Researcher: The target is a DUF7878 domain-containing protein from a Chloroflexota bacterium: MISIDFRDARIDGRRPTERHEVLLRIVARLVVTDDGTELFAESEFPIVELAQHLWRWLRVGAVNNSGFTYKSMESEQEDLLWFARESDGWSIGSADRKIAAGVRLEEIRTASERFVDRVSVEIPGSLGVPVRDVIVGS

The starting binder is an antibody Fv: VH: EVKLVESGGGLVKPGGSLKLSCAASGFTLENKYMSWVRQTADKRLEWVASILAGDSTKYSGSVKGRFTISRDIARNILYLQMSSLRSEDTAMYYCARFIIRYNAFLYWGQGTLVTVSA VL: DVVVTQTPLSLPVSLGDQASISCRSSQSNVGFGYTLYIEWYLQKPGQSPKLLIYKNSNRFSGVPDRFSGSGSGTDFTLKISRVEAEDLGVYYCFQDGDESYTFGGGTKLEIK

Co-folded model of the target and the binder:
Amino acid sequence: MISIDFRDARIDGRRPTERHEVLLRIVARLVVTDDGTELFAESEFPIVELAQHLWRWLRVGAVNNSGFTYKSMESEQEDLLWFARESDGWSIGSADRKIAAGVRLEEIRTASERFVDRVSVEIPGSLGVPVRDVIVGS
Amino acid sequence: EVKLVESGGGLVKPGGSLKLSCAASGFTLENKYMSWVRQTADKRLEWVASILAGDSTKYSGSVKGRFTISRDIARNILYLQMSSLRSEDTAMYYCARFIIRYNAFLYWGQGTLVTVSA
Amino acid sequence: DVVVTQTPLSLPVSLGDQASISCRSSQSNVGFGYTLYIEWYLQKPGQSPKLLIYKNSNRFSGVPDRFSGSGSGTDFTLKISRVEAEDLGVYYCFQDGDESYTFGGGTKLEIK
């Protein structure tokens, strides 16, 4: 089963007070696993911005079987995480790397929902930074 | 390619006003962390003002109440409206984009010179 | 209020020398769960400042490995292992602190 997790969340730089900072100064090691086997890891990943993009995709794109792409607002050139529909199921990747293939959309949706929920609960609890309005707001 | 081009500098008398512009290309200004930074003749760099997501603004104490940072999203132009100018405001004014990933002003224009002299 | 003190203000060298520039922040790390960093810029004659080192010790893309940043807490150092002509200019340290964005006073690296 695919999981999208994070480890060692921290504030990178000064404590965020503005929306832009909350999206980008909360970083962690992003980890994609399949039944506990690590398929992908990336350090200093902006997990709150990813959660915002996943939340938006879950509301519309996932319902419509549309792909997902996440580009950071600071670095608009590179797909930091993507989900693509293919003939044999779905693929998960980052930039030019395919992380997993033949995945059911339902697994990706469940992993994404769980990730958004974890960010929404754990970041305020561990770092004292409210994130819900940033994730679900526009 | 990210590019910033400042304009609107010039000679102005103390107490006067001036509006600086910064034309941005290669990215859109909406919700970006944009700043003005100035360099005096002694080469010291001083942060002046920033505009953040949702158009939240911050000012250095030396300019608060006299300067206003703003942007026109449709034209992709950053502004600095300067009022009640003083001789110590004489500087090269740079438009700069702060990138949180690098914790730094990564992109700078070439600057526009403001001279405040009687 | 953060004060960032940079020394020396002028650093005359011969080409090939090692150079060392110090930066001290008046702000200690305070608060839990976050880290304050020092960045380094070089401004060559006639140019705007350019990023060299970010988050204390990381070289920005294209910066030669003769540049190195180190330090923690309040004391930080930029070193150039062998000065070349293209390294001449004014070096600034920078801190994005709790309430302000503060540059050091600058260090002019110049030929003896």

Where do they meet?

Modeller: At target loops around Asp12, Arg14 and Glu74, and the helical stretch around His20. Antibody residues are marked HC (heavy chain) or LC (light chain); unmarked ones are the target's. Numbering runs sequentially along each chain. All structures and binding effects here are computed, not measured.

Researcher: The first trial changes LC glycine 33 to leucine and LC tyrosine 37 to arginine. The glycine grazes Ile11; the tyrosine hydrogen-bonds to Arg10 and Asp12 and lies against Gly13. Is this a stronger binder?

Modeller: No, it is predicted to be far weaker, with no reliable placement. Arginine may be a poor substitute for a flat ring beside the positive Arg10.

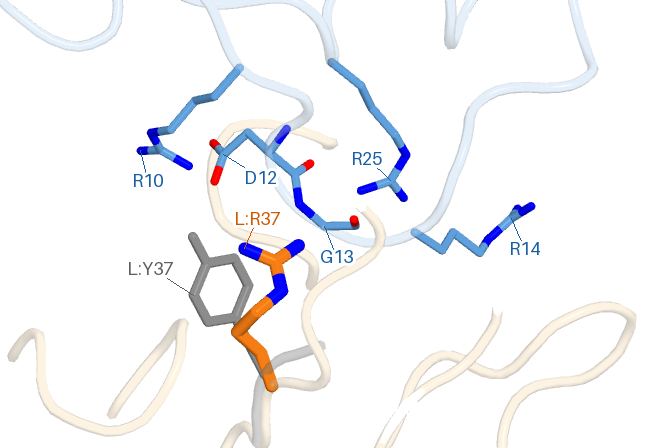
LC tyrosine 37 to arginine, overlaid on the earlier pose near Arg10 and Asp12, with the old side chain gray, the new orange and target residues blue. These views use one predicted model apiece and draw its polar contacts as dashes; the text goes by what most predictions agree on, which may be fewer bonds.

Researcher: HC Asn103 hydrogen-bonds to Arg25, and LC Asp96 forms salt bridges with Arg14 and Arg25. Do HC asparagine 103 to serine and LC aspartate 96 to threonine make it stickier?

Modeller: No, much less sticky in the prediction, and its position is uncertain. Both arginines probably miss the negative charge.

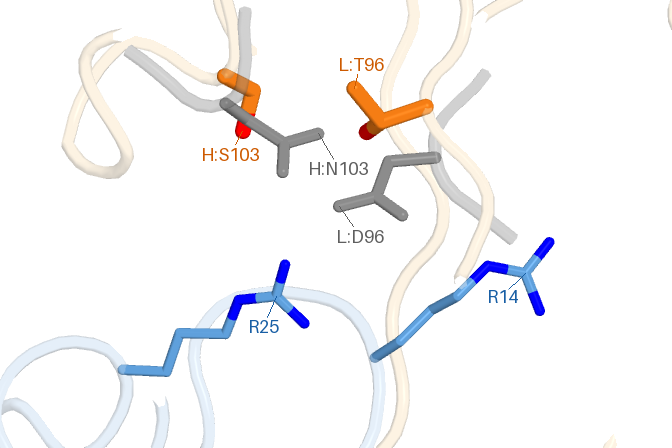
LC aspartate 96 to threonine and HC asparagine 103 to serine, near Arg14 and Arg25.

Researcher: Do HC glycine 54 to tyrosine and LC glycine 33 to glutamine strengthen binding? The first has no steady contact; the second brushes Ile11.

Modeller: Yes, predicted binding strengthens, making this the current lead. HC Tyr54 rests against Arg19, while LC Gln33 meets Leu127 and makes a backbone hydrogen bond with Ile11. Either could help by enlarging the interface.

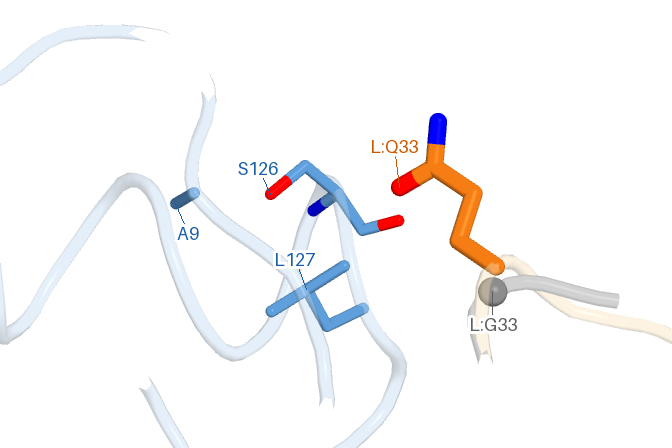
LC glycine 33 to glutamine, near Ser126 and Leu127.

Researcher: Are HC isoleucine 99 to lysine and LC lysine 55 to asparagine worth it? The isoleucine skims Glu74; the lysine pairs with Asp12.

Modeller: Probably not; predicted binding falls steeply, leaving no trustworthy pose. Losing the Asp12 salt bridge is one plausible cause, and adding charge to CDR-H3 another.

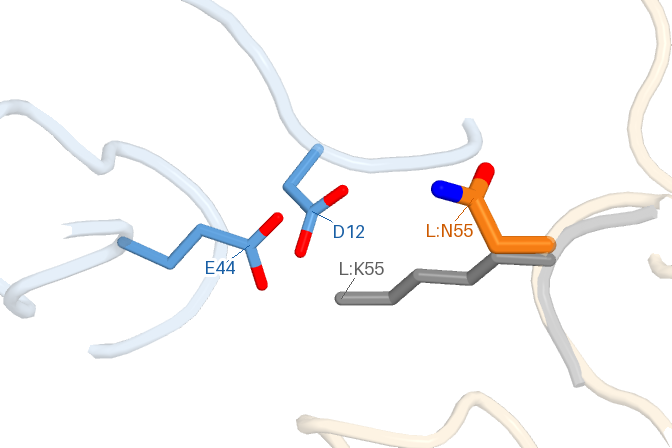
LC lysine 55 to asparagine, overlaid on the earlier pose near Asp12.

Researcher: HC Ser56 hydrogen-bonds to Glu18, and LC Tyr37 holds Arg10, Asp12 and Gly13. Tell me whether HC serine 56 to lysine with LC tyrosine 37 to serine is better or worse.

Modeller: Far worse, as modelled, and the docking is unresolved. Both replacements of LC Tyr37 accompany large losses, suggesting its ring matters.

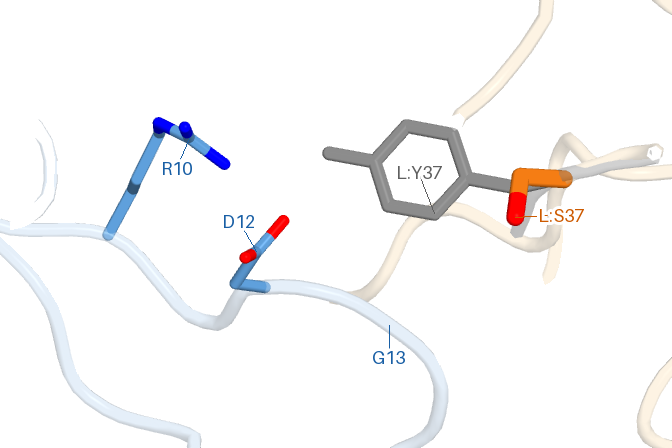
LC tyrosine 37 to serine, near Arg10, Asp12 and Gly13.

Researcher: Take HC serine 56 to threonine, at that Glu18 bond, and HC tyrosine 102 to arginine, where there is no steady contact. A stronger binder?

Modeller: No, it is expected to bind about as well. HC Thr56 only grazes Glu18, but HC Lys58 gains a salt bridge there, perhaps compensating. HC Arg102 finds no lasting partner.

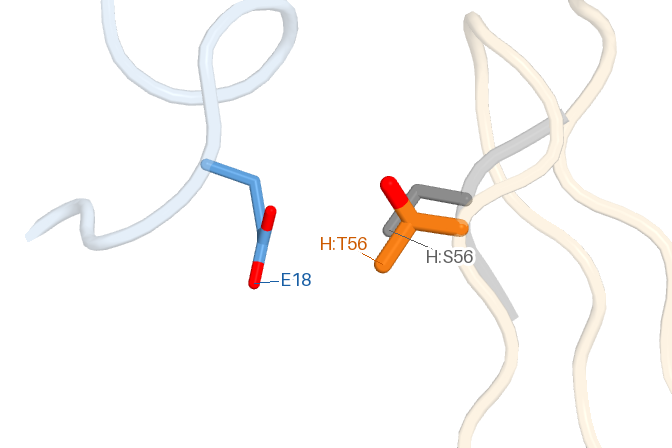
HC serine 56 to threonine, near Glu18.

Researcher: LC Tyr34 lies against Ile11 and Arg15, and LC Gly97 brushes Arg14. Do LC tyrosine 34 to valine and LC glycine 97 to aspartate make it stickier?

Modeller: No, far less sticky by prediction. The valine retains only Arg15, and the aspartate bonds to Arg14 through its backbone, without a salt bridge. HC Tyr33 and LC Tyr101 lose their Arg14 hydrogen bonds, so that arginine's surroundings may be disturbed.

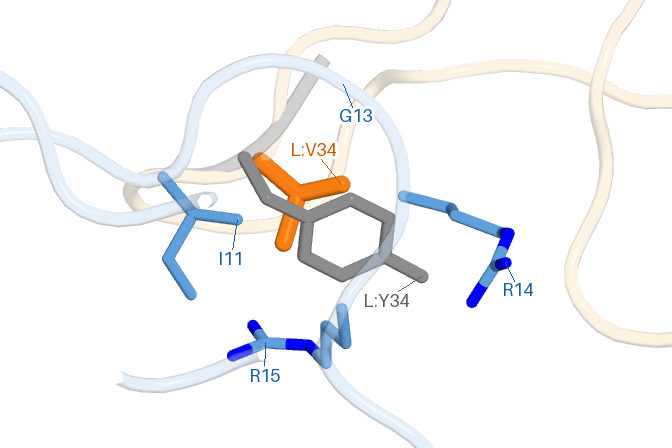
LC tyrosine 34 to valine, near Ile11 and Arg15.

Researcher: Do LC phenylalanine 32 to serine and LC glutamine 33 to glycine strengthen binding? The phenylalanine skims Arg15; the glutamine contacts Ile11 and Leu127.

Modeller: No, computed binding stays about the same, so the current lead stands. Those contacts fade, while HC Lys58 pairs with Glu18. This edge of CDR-L1 seems tolerant.

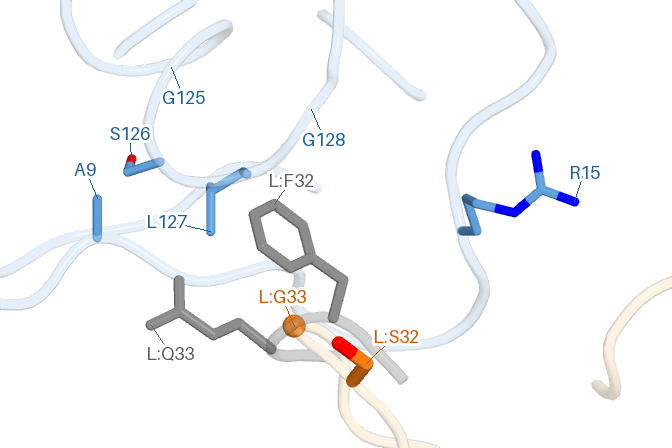
LC glutamine 33 to glycine and LC phenylalanine 32 to serine, near Arg15 and Leu127.

Researcher: What about HC isoleucine 99 to leucine, lightly touching Glu74, and LC tyrosine 34 to glutamine, against Ile11 and Arg15? Worth it?

Modeller: Probably, yes. A gain is predicted, and both join the current lead. The leucine sits more fully against Glu74. The glutamine lies along Arg14 and Arg15 and hydrogen-bonds to the Arg15 backbone, which valine's side chain cannot do. Either mutation could be responsible.

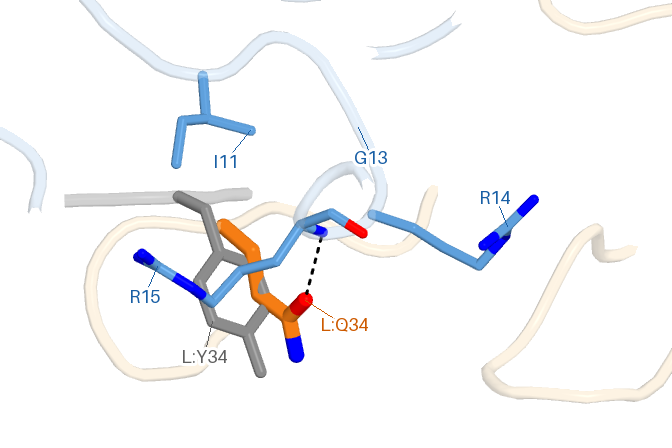
LC tyrosine 34 to glutamine, near Arg14 and Arg15.

Researcher: HC Leu99 rests on Glu74; HC Ile100 nestles against Glu21, Leu24 and Arg25, its backbone bonded to Glu74. Is HC leucine 99 to lysine with HC isoleucine 100 to histidine better or worse?

Modeller: Worse, in the prediction. The lysine bonds to the Glu74 backbone, but the histidine loses Glu21 and Arg25, and HC Lys32 loses Glu76. Aliphatic side chains probably fit here better.

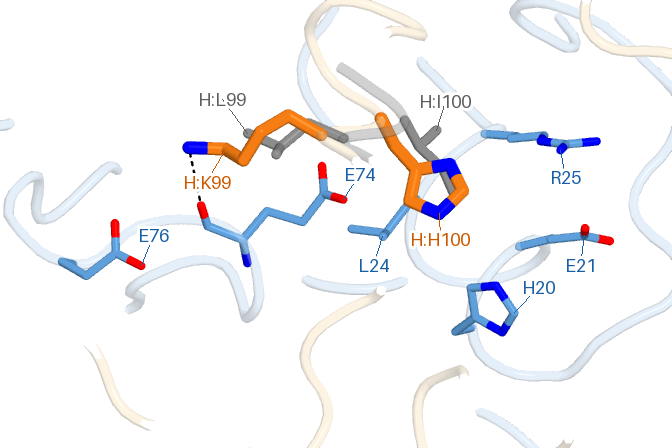
HC isoleucine 100 to histidine and HC leucine 99 to lysine, near Leu24, Arg25 and Glu74.

Researcher: LC Asp96 bridges Arg14 and Arg25, and LC Asp98 grazes Arg14. Do LC aspartate 96 to glycine and LC aspartate 98 to glycine give a stronger binder?

Modeller: No, a far weaker one is predicted, with no dependable pose. Removing the charge of LC Asp96 is again suspect, though glycines may also loosen CDR-L3.

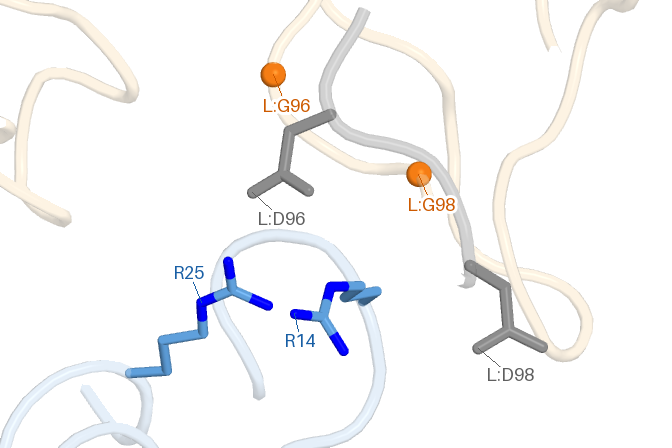
LC aspartate 96 to glycine and LC aspartate 98 to glycine, near Arg14 and Arg25.

Researcher: HC Leu52 contacts Glu18 and His20; HC Tyr54 leans on and hydrogen-bonds to Arg19. Do HC leucine 52 to threonine and HC tyrosine 54 to glutamine make it stickier?

Modeller: No, about equally sticky as modelled, and neither is kept. The threonine retains Glu18, while the glutamine lies against Arg19 and bonds to its backbone. Reach may matter more than a ring there.

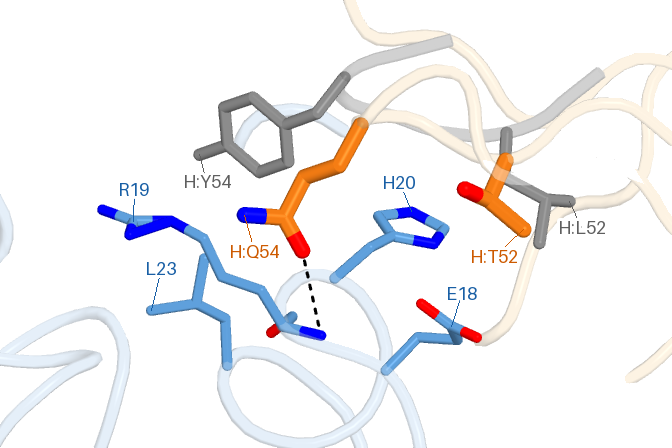
HC tyrosine 54 to glutamine and HC leucine 52 to threonine, near Glu18, Arg19 and His20.

Researcher: Do LC glutamine 34 to glycine and LC aspartate 98 to glutamine strengthen binding? The first holds Arg14 and Arg15; the second skims Arg14.

Modeller: No, predicted binding weakens. Both new residues make only glancing contacts, and LC Leu36 loses Arg14. Giving up the Arg15 backbone bond probably contributes.

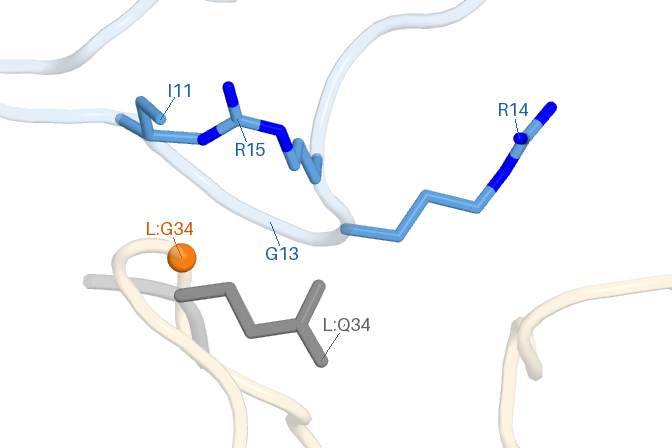
LC glutamine 34 to glycine, near Gly13, Arg14 and Arg15.

Researcher: Are HC tyrosine 107 to glutamine and LC aspartate 98 to arginine worth it? The tyrosine has no steady contact; the aspartate brushes Arg14.

Modeller: Probably, yes. Binding is predicted to rise, and this becomes the current lead. Neither gains a contact itself, so the cause is unclear. Elsewhere, HC Ala53 bonds to His20, HC Tyr54 to Gln52 and HC Lys58 to Glu21, suggesting an indirect effect.

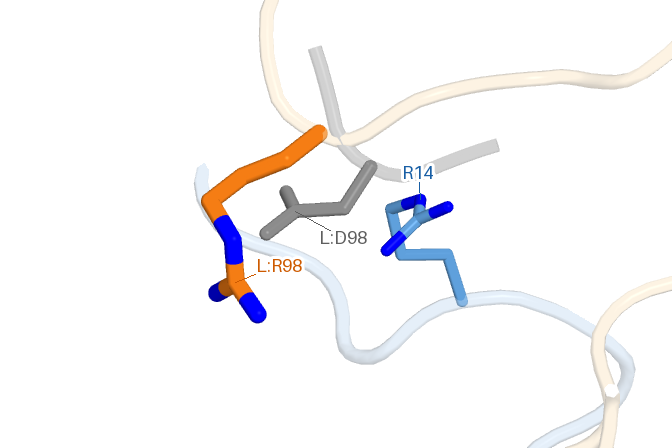
LC aspartate 98 to arginine, near Arg14.

Researcher: HC Ser56 bonds to Glu18, and LC Lys55 pairs with Asp12. Is HC serine 56 to proline with LC lysine 55 to arginine better or worse?

Modeller: Worse by prediction, and the pose shifts. The proline loses Glu18. The arginine keeps Asp12 but approaches Arg25, where like charges may repel.

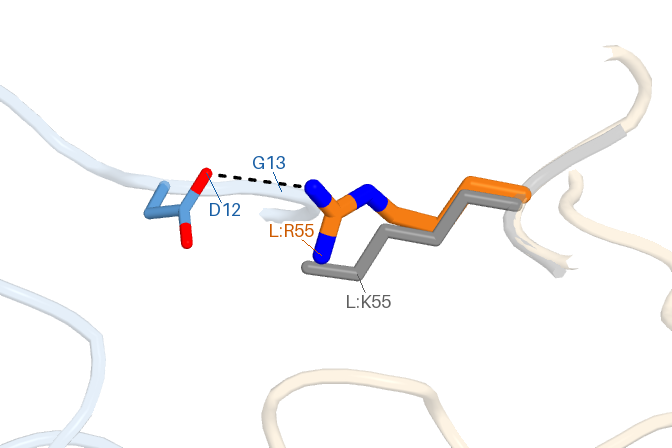
LC lysine 55 to arginine near Asp12 and Gly13, with the old binder overlaid on the new pose.

Researcher: HC Lys32 pairs with Glu76; HC Arg101 hydrogen-bonds to Ser75 and, through its backbone, Glu74. Do HC lysine 32 to glutamine and HC arginine 101 to asparagine give a stronger binder?

Modeller: No, the modelled binding is weaker. The glutamine bonds to the Met73 backbone and the asparagine keeps Glu74, but the Glu76 and Ser75 links vanish. This acidic loop likely prefers positive partners.

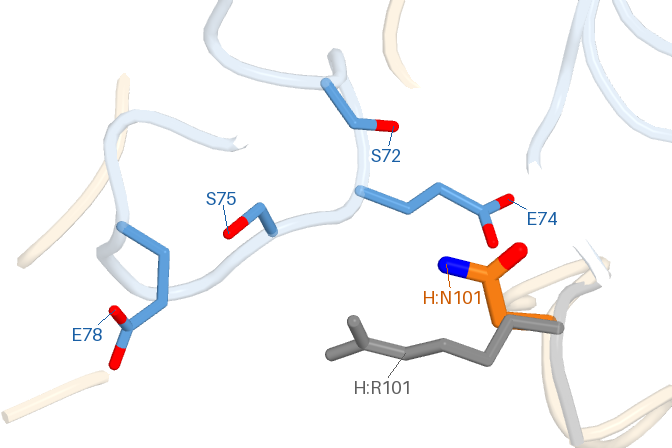
HC arginine 101 to asparagine, near Glu74 and Ser75.

Researcher: Do HC lysine 32 to arginine, at the Glu76 salt bridge, and LC leucine 36 to glycine, against Arg14, make it stickier?

Modeller: No, much less sticky in the prediction. The arginine keeps Glu76 and adds Met73, but the glycine leaves Arg14, and CDR-H2 loses bonds to Glu18, His20 and Gln52. The missing leucine may be responsible, or the bulkier arginine.

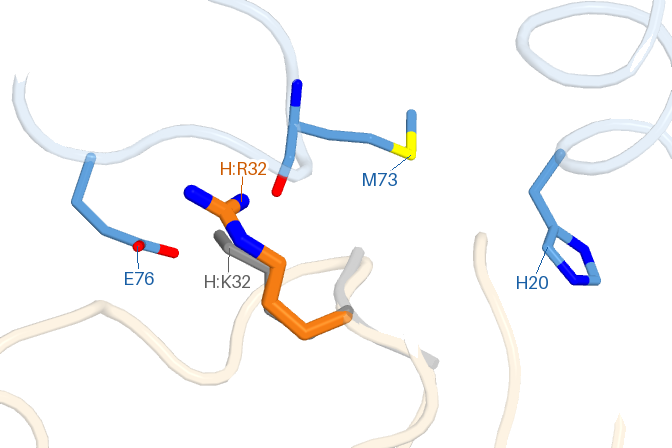
HC lysine 32 to arginine, near Met73 and Glu76.

Researcher: Which design is best overall?

Modeller: The current lead, predicted to bind far better than the start, with a confidently modelled interface. It carries HC Tyr54, Leu99 and Gln107, and LC Gln33, Gln34 and Arg98: VH: EVKLVESGGGLVKPGGSLKLSCAASGFTLENKYMSWVRQTADKRLEWVASILAYDSTKYSGSVKGRFTISRDIARNILYLQMSSLRSEDTAMYYCARFLIRYNAFLQWGQGTLVTVSA VL: DVVVTQTPLSLPVSLGDQASISCRSSQSNVGFQQTLYIEWYLQKPGQSPKLLIYKNSNRFSGVPDRFSGSGSGTDFTLKISRVEAEDLGVYYCFQDGRESYTFGGGTKLEIK

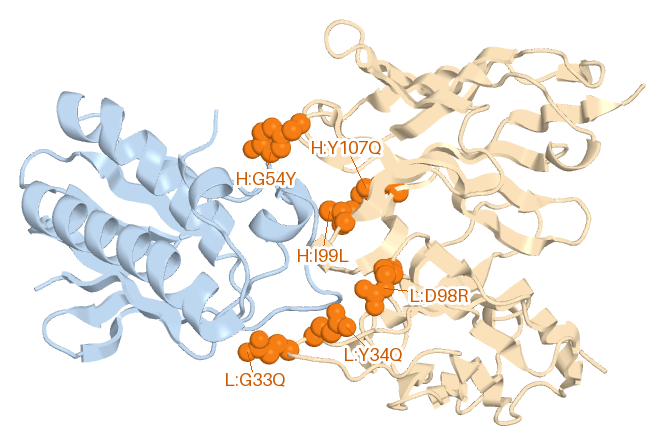
The final complex, with the target pale blue, the binder pale orange and side chains that differ from the start as orange spheres.

Researcher: What does this target want from a binder?

Modeller: Mutations come in pairs, so individual roles are inferred. The predictions favor matched charges: LC Asp96 by Arg14 and Arg25, LC Lys55 at Asp12, and HC Lys32 and Arg101 along the Glu74–Glu76 loop. They favor the LC Tyr37 ring over Asp12 and Gly13, LC Leu36 against Arg14, and LC Gln34 bonding to the Arg15 backbone. HC 99 and 100 suit aliphatic side chains, HC 56 a small hydroxyl, and HC 54 something that reaches Arg19. They disfavor neutralizing those charges, shrinking LC 34, 36 or 37, and placing lysine at HC 99 or arginine at LC 55.